A minibinder against the immunity protein Imm1

The surface we are covering belongs to Imm1, an immunity protein from Streptoalloteichus. It is built mostly from strands and the loops between them, and it mixes aromatic side chains, histidines, glycines and charged groups. Our binder has 67 residues and meets it with its own strands and loops.

The target sequence, which may be one domain of the protein: MAHQLEVYYEFEHDDEPVVVATPEQAGEVLERMRAAYAGRRPVMAQVVIAGSTGFEHLHVGVDGEVGVVSFTGPAGGFHSLGDPAPGEVTFYYGGHNRELPANARVPLADVKHAMAEFLTSGGKRPSCLRWQPMAMM

The starting binder: MEIYVYYDRNFTLILLDNGNIIEVMQQEDPDRVTIRVRGRQKPRPKLTVEVLAEEAEEVVEEIIKLL

The two are predicted to dock like this:
């Protein structure tokens, strides 16, 4: 079964989302995000399976050679888990600064693999990353 | 209606099983938050309000009643 992603990281994408149909295209969109925001600020995109009736969302952030991944759905919310680091990192998302734990940073290559796996699995939480849970209320 | 809440630093994501999503985002001013209501696919909001952080829980509860 072939899936597609809809990726949103600019306001214009609300009308014309970036469509990703292959693992290669997942890497390409992340490189476009990196290039567009180089020297400006880290950027985060919303990523969903096109046409899905589920709540599974991937959020992918890019900051030069590293990035972050968050997964949310009815079964739970998670951030990527990389090397230990105190504090927070900030990504531009939807006109706001979104804070994530600094230890959520992983190599950009791992963000690419996670996005590709989200695509090919049809919206499952990528198994190629270690994960930490988001806080629950 | 089932409600799933994920708190993450300065960002709260509330998933409603009717297909609506509520995002609560702290502004740079820590006393203020932005609340957005949107669908599960497109991030363009159906509703955006800005309130004091101390009012946010009550405003979210009222929004949920209307959805």
């Amino acid at each position: 079964m072939a899936h597609q992603l809809e990726v949103y990281y600019e306001f214009e994408h609300d009308d014309e989302p970036v469509v990703v149909a292959t693992p290669e295209q997942a890497g390409e969109v992340l490189e476009r995000m990196r290039a567009a925001y180089a020297g400006r600020r880290p950027v985060m995109a919303q990523v969903v399976i096109a046409g899905s009736t589920g709540f599974e969302h991937l959020h992918v952030g890019v900051d030069g050679e590293v990035g972050v991944v968050s997964f949310t759905g009815p079964a739970g919310g998670f951030h990527s888990l990389g090397d230990p680091a105190p504090g927070e990192v900030t990504f531009y998302y939807g006109g706001h600064n979104r804070e994530l734990p600094a230890n959520a940073r992983v190599p950009l290559a791992d963000v690419k693999h996670a996005m590709a796996e989200f695509l090919t699995s049809g919206g499952k939480r990528p198994s190629c990353l270690r994960w930490q849970p988001m806080a629950m209320m | 209606m089932e409600i799933y809440v994920y708190y993450d630093r300065n960002f709260t994501l509330i998933l409603l099983d009717n297909g609506n999503i509520i995002e609560v985002m702290q502004q740079e001013d820590p006393d203020r938050v932005t609340i957005r209501v949107r669908g599960r696919q497109k991030p363009r909001p159906k509703l955006t309000v800005e309130v004091l952080a101390e009012e946010a829980e009550e405003v979210v509860e009222e929004i949920i009643k209307l959805l």

Nothing here is measured: the complexes are predicted, and each effect on binding is judged from a computed assessment of the interface. Every trial alters the best design so far and is compared with it. Substitutions are always in the binder.

We begin with D8N, on the first strand. The binder's aspartate hydrogen-bonds to the target's H79, rests against it, and forms a salt bridge with the target's R98. The variant is predicted to bind far more weakly. No reliable pose emerges. Asparagine is almost the same size, so the lost charge or altered hydrogen bonding probably matters.

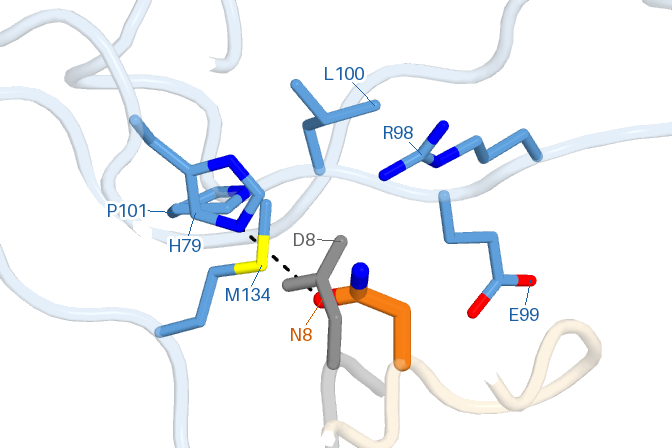
D8N near the target's H79 and R98, with the old side chain gray, the new one orange and target residues blue. In every panel, a dashed line is a polar contact in that particular model; a bond that most other predictions lack is treated as absent in the text.

Trial 2 is D17F, at a loop aspartate that only grazes the target's F55. This is predicted to be very harmful, and the complex cannot be placed with confidence. So faint a contact does not explain it; perhaps the loop needs aspartate to hold its shape.

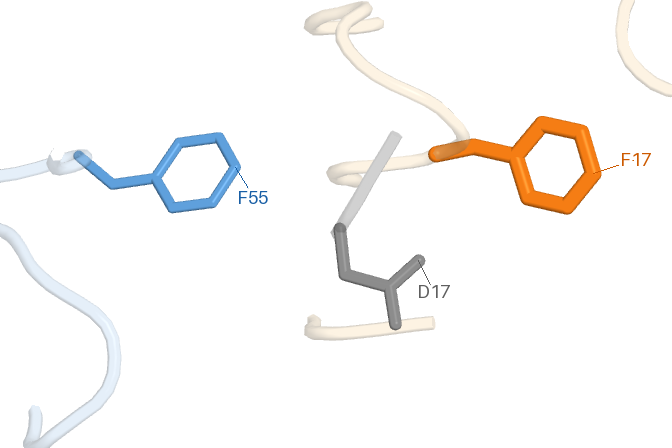
D17F laid onto the earlier design's pose, beside the target's F55.

Next door, on the second strand, comes L16I. The leucine also just brushes the target's F55. The swap is predicted to be harmless, and we keep leucine. Isoleucine is equally peripheral, and although the pose shifts, contacts gained and lost along the first strand seem to balance.

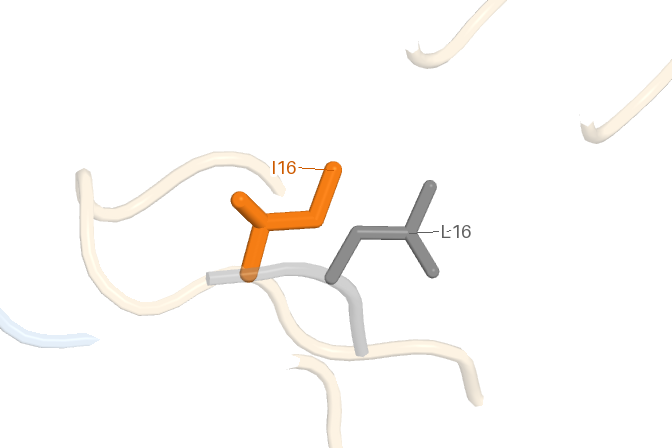
L16I, with no target residue close enough to draw.

Trial 4 pairs L16G, at that same leucine, with P43V, at a loop proline lying against the target's Y8. Together they are predicted to bind more weakly. Glycine stays marginal, while valine reaches the target's Y8, F11 and Y93 and makes a backbone hydrogen bond to its D14. But the binder's D8 loses its salt bridge, and its F11 and L13 lose packing. Either substitution could have loosened the binder.

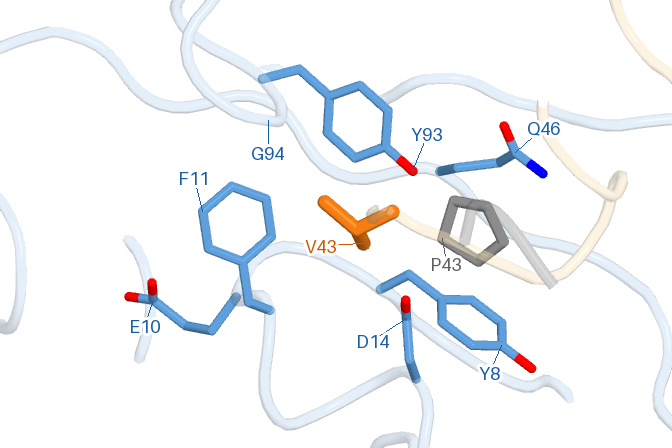
P43V among the target's Y8, F11, D14 and Y93.

Now we combine N10D and M25I. The loop asparagine hydrogen-bonds to the backbone of the target's N97 and E99 and rests on E99; the third-strand methionine lies against the target's H96. The pair is predicted to be very harmful. There is no dependable pose. Aspartate lacks asparagine's hydrogen-bond donor and brings negative charge beside a glutamate, a plausible cause, though isoleucine may share the blame.

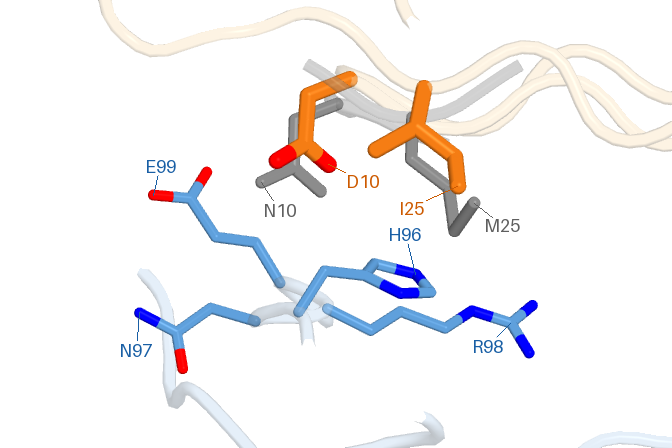
N10D and M25I beside the target's H96, N97, R98 and E99.

Trial 6, D8R, returns to the aspartate that engages the target's H79 and R98. The design is predicted to bind much more weakly, with no trustworthy pose. Arginine is bulkier and reverses the charge. Taken with D8N, this suggests that the site wants a short, acidic side chain.

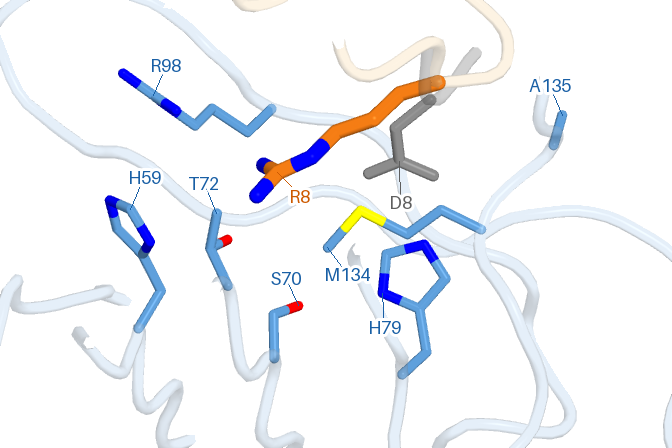
D8R with the target's H79, R98 and M134 nearby.

Trial 7 brings M25L and R38P. The methionine touches the target's H96, and the fourth-strand arginine hydrogen-bonds to its Q46. The combination is predicted to be harmless, and is not carried forward. Leucine lies against the target's H96 and R98, and proline against Q46. New hydrogen bonds from the binder's E23 and Q27 may offset bonds lost at its Y6 and D8.

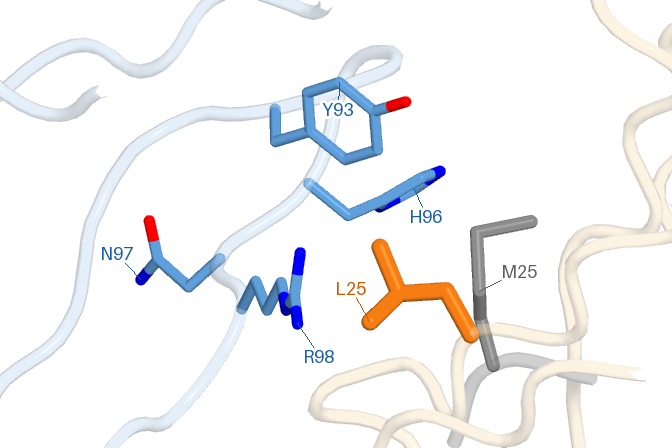
M25L beside the target's Y93, H96 and R98.

Then come R9E and R36A. The binder's R9, in a loop, lies across the target's E88, E99, L100 and P101, while R36, on the fourth strand, hydrogen-bonds to the backbone of the target's G94. This variant is predicted to bind far more weakly. Its pose is uncertain. A glutamate between two target glutamates is likely to be repelled, and alanine cannot make the side-chain hydrogen bond, but we cannot separate the effects.

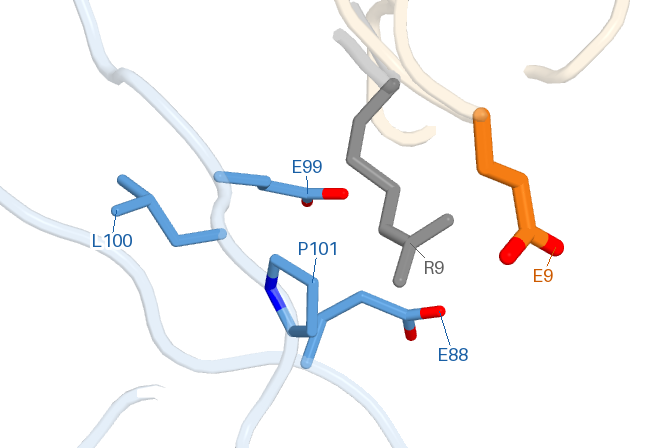
R9E facing the target's E88, E99, L100 and P101.

Trial 9 joins V5A and Q41I. The first-strand valine rests on the target's M137. The loop glutamine hydrogen-bonds through its own backbone to the target's Q46, and also to the backbone of the target's I49 and S52. The pair is predicted to bind more tightly, and becomes the best design so far. Alanine hardly reaches M137, and isoleucine trades those bonds for packing on the target's T53. Elsewhere, the binder's Y4, Y6 and I21 gain contact with the target's F55, T72 and H57, respectively. The binder may be seated better, though neither substitution can claim the credit alone.

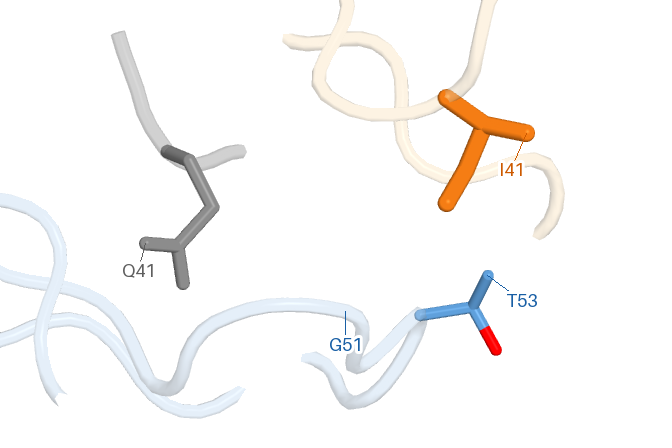
Q41I near the target's G51 and T53, with the old binder laid onto the new pose.

From this new base we try M25F, again at the methionine against the target's H96. It is predicted to be harmless, so methionine stays. The ring touches the target's Y93 as well as H96, but the position seems to accept several greasy side chains with little preference.

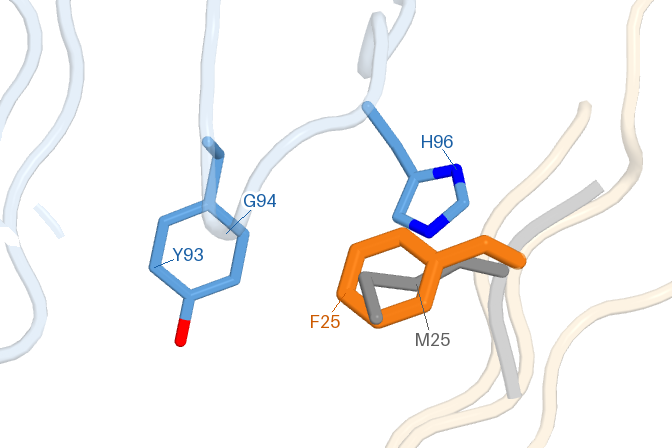
M25F beside the target's Y93 and H96.

Trial 11 is E2Y, at a loop glutamate that skims the target's F55. The substitution is predicted to be harmful. Tyrosine finds no lasting contact with the target, and the small gains elsewhere leave the decline unexplained.

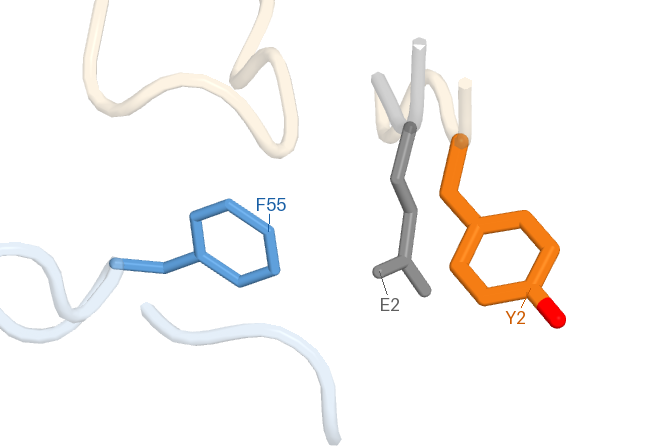
E2Y near the target's F55.

Trial 12 repeats D8N in the current background, where the aspartate hydrogen-bonds to the target's H79 and touches H79 and M134. Once more the variant is predicted to bind far more weakly, and no convincing pose appears. Since this background shows no salt bridge to the target's R98, the aspartate's value probably goes beyond that one pairing.

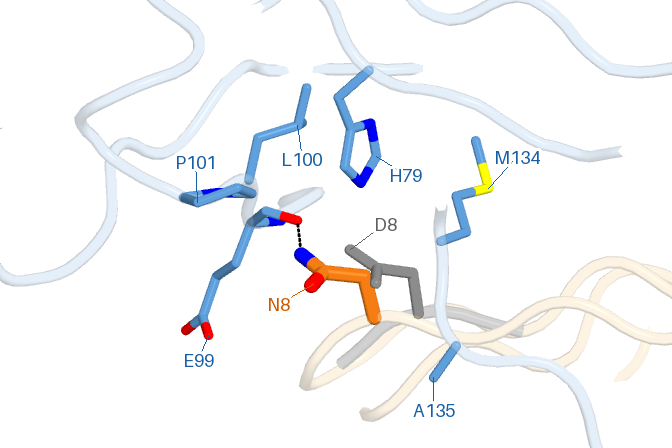
D8N near the target's H79, M134 and A135.

Next are A5Y and Y6R, neighbors on the first strand. The alanine scarcely meets the target's M137. The tyrosine covers the target's T72, G73, G76 and G77 and hydrogen-bonds to the G73 backbone. Together they are predicted to be very harmful. The new tyrosine makes no steady contact. Arginine bonds to the backbone of G73 and P74 but packs only on T72 and G76. Glycines leave backbone exposed, which a flat ring may cover better, although A5Y could also contribute.

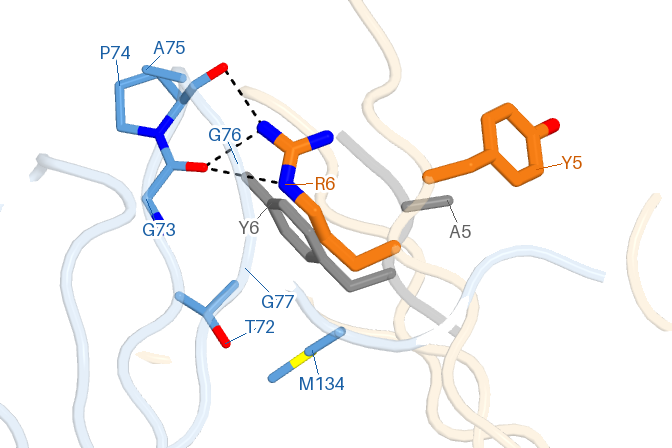
Y6R and A5Y with the target's T72, G73, P74, G76 and G77.

Trial 14 is F11Y, on the second strand, where the binder's phenylalanine sits against the target's Y93 and R98. The design is predicted to bind much more tightly, and is now the best design so far. Tyrosine keeps both contacts and adds packing and a hydrogen bond with the target's H59. Nearby, the binder's L13 gains the target's H57, and its M25 and R36 engage Y93. The added hydroxyl probably anchors a ring that already fits.

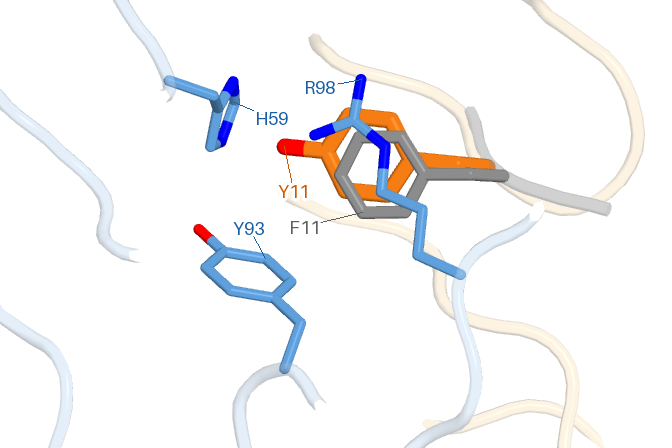
F11Y among the target's H59, Y93 and R98.

With that tyrosine in place we try Y6L, changing by itself the ring that covers the target's T72 and glycines and bonds to G73. The prediction is that it binds more weakly. Leucine touches the target's T72, G77 and M134, but loses G73, G76 and the hydrogen bond. Alongside Y6R, this suggests that the patch wants both a broad ring and a donor.

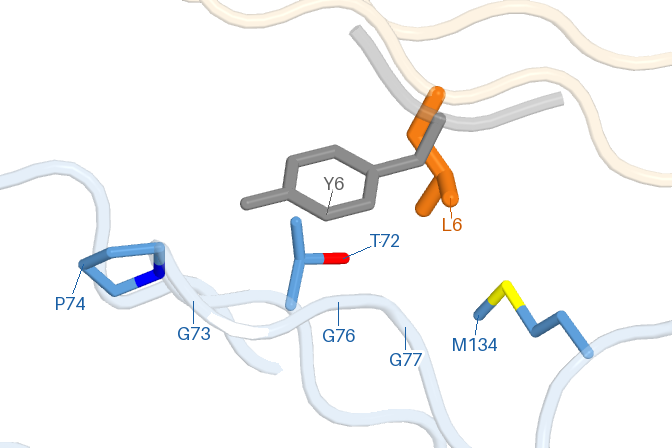
Y6L beside the target's T72, G73, G76, G77 and M134.

Trial 16 is E23Y, at a third-strand glutamate that touches and hydrogen-bonds to the target's Y93. It is predicted to be very harmful. The new tyrosine bonds to the target's Q46 instead, while the binder's Y11 loses H59 and its R36 loses the bond to Y93. The bulky ring appears to upset the whole neighboring network.

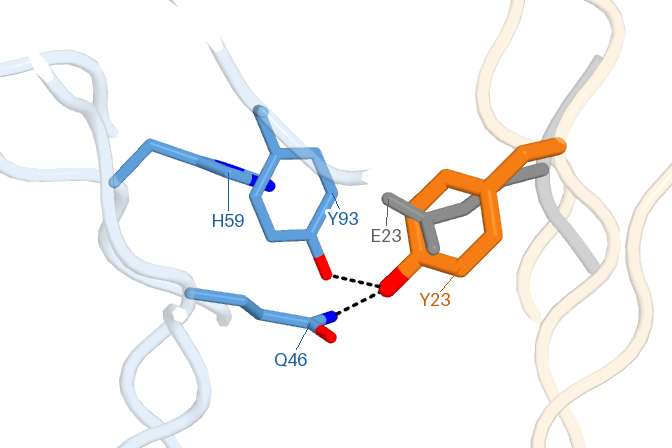
E23Y among the target's Q46, H59 and Y93.

Trial 17, R36S, shortens the arginine that now hydrogen-bonds to the target's Y93. This variant is predicted to bind more weakly. Serine makes no stable contact, and the binder's M25 also leaves Y93. Reach seems to matter here, which would fit the earlier pair containing R36A.

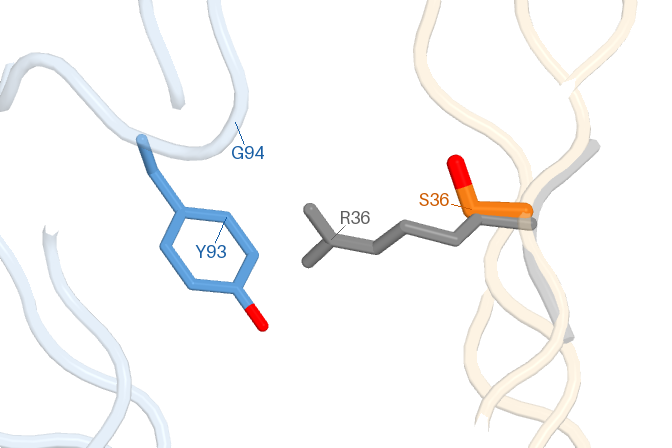
R36S near the target's Y93 and G94.

The best design overall carries V5A, F11Y and Q41I. It has a confidently modelled interface and is predicted to bind far more tightly than the start.

Its sequence: MEIYAYYDRNYTLILLDNGNIIEVMQQEDPDRVTIRVRGRIKPRPKLTVEVLAEEAEEVVEEIIKLL

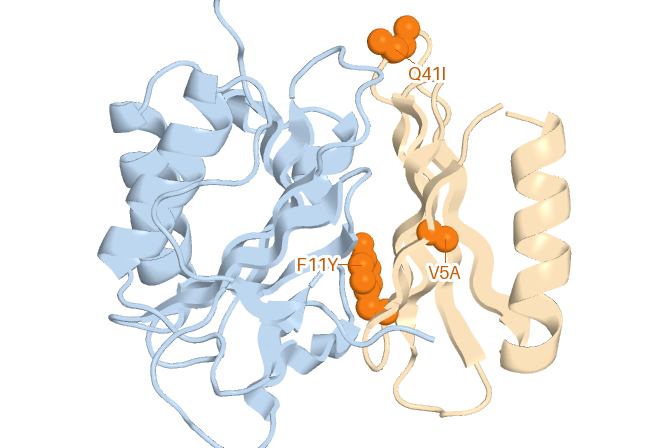
The final complex, with the target pale blue, the binder pale orange and the side chains that differ from the start as orange spheres.

So what does this target want? The predictions favor a short acid at binder position 8, against the target's H79, and two tyrosines: one at 6, across the glycine-rich patch, and one at 11, reaching the target's H59. They favor glutamate at 23 and a long arginine at 36, both bonding to the target's Y93, with a hydrophobic side chain at 25 beside them. On evidence from paired substitutions only, they also favor keeping the binder's R9 and N10 by the target's E88 and E99, and combining alanine at 5 with isoleucine at 41.

They argue against neutralizing or reversing the charge at 8, giving up the ring at 6, shortening 36, and probably adding acids at 9 or 10. They also discourage the aromatic rings tried at 2, 17 and 23: the one ring substitution predicted to help adds just a hydroxyl, within reach of a polar partner.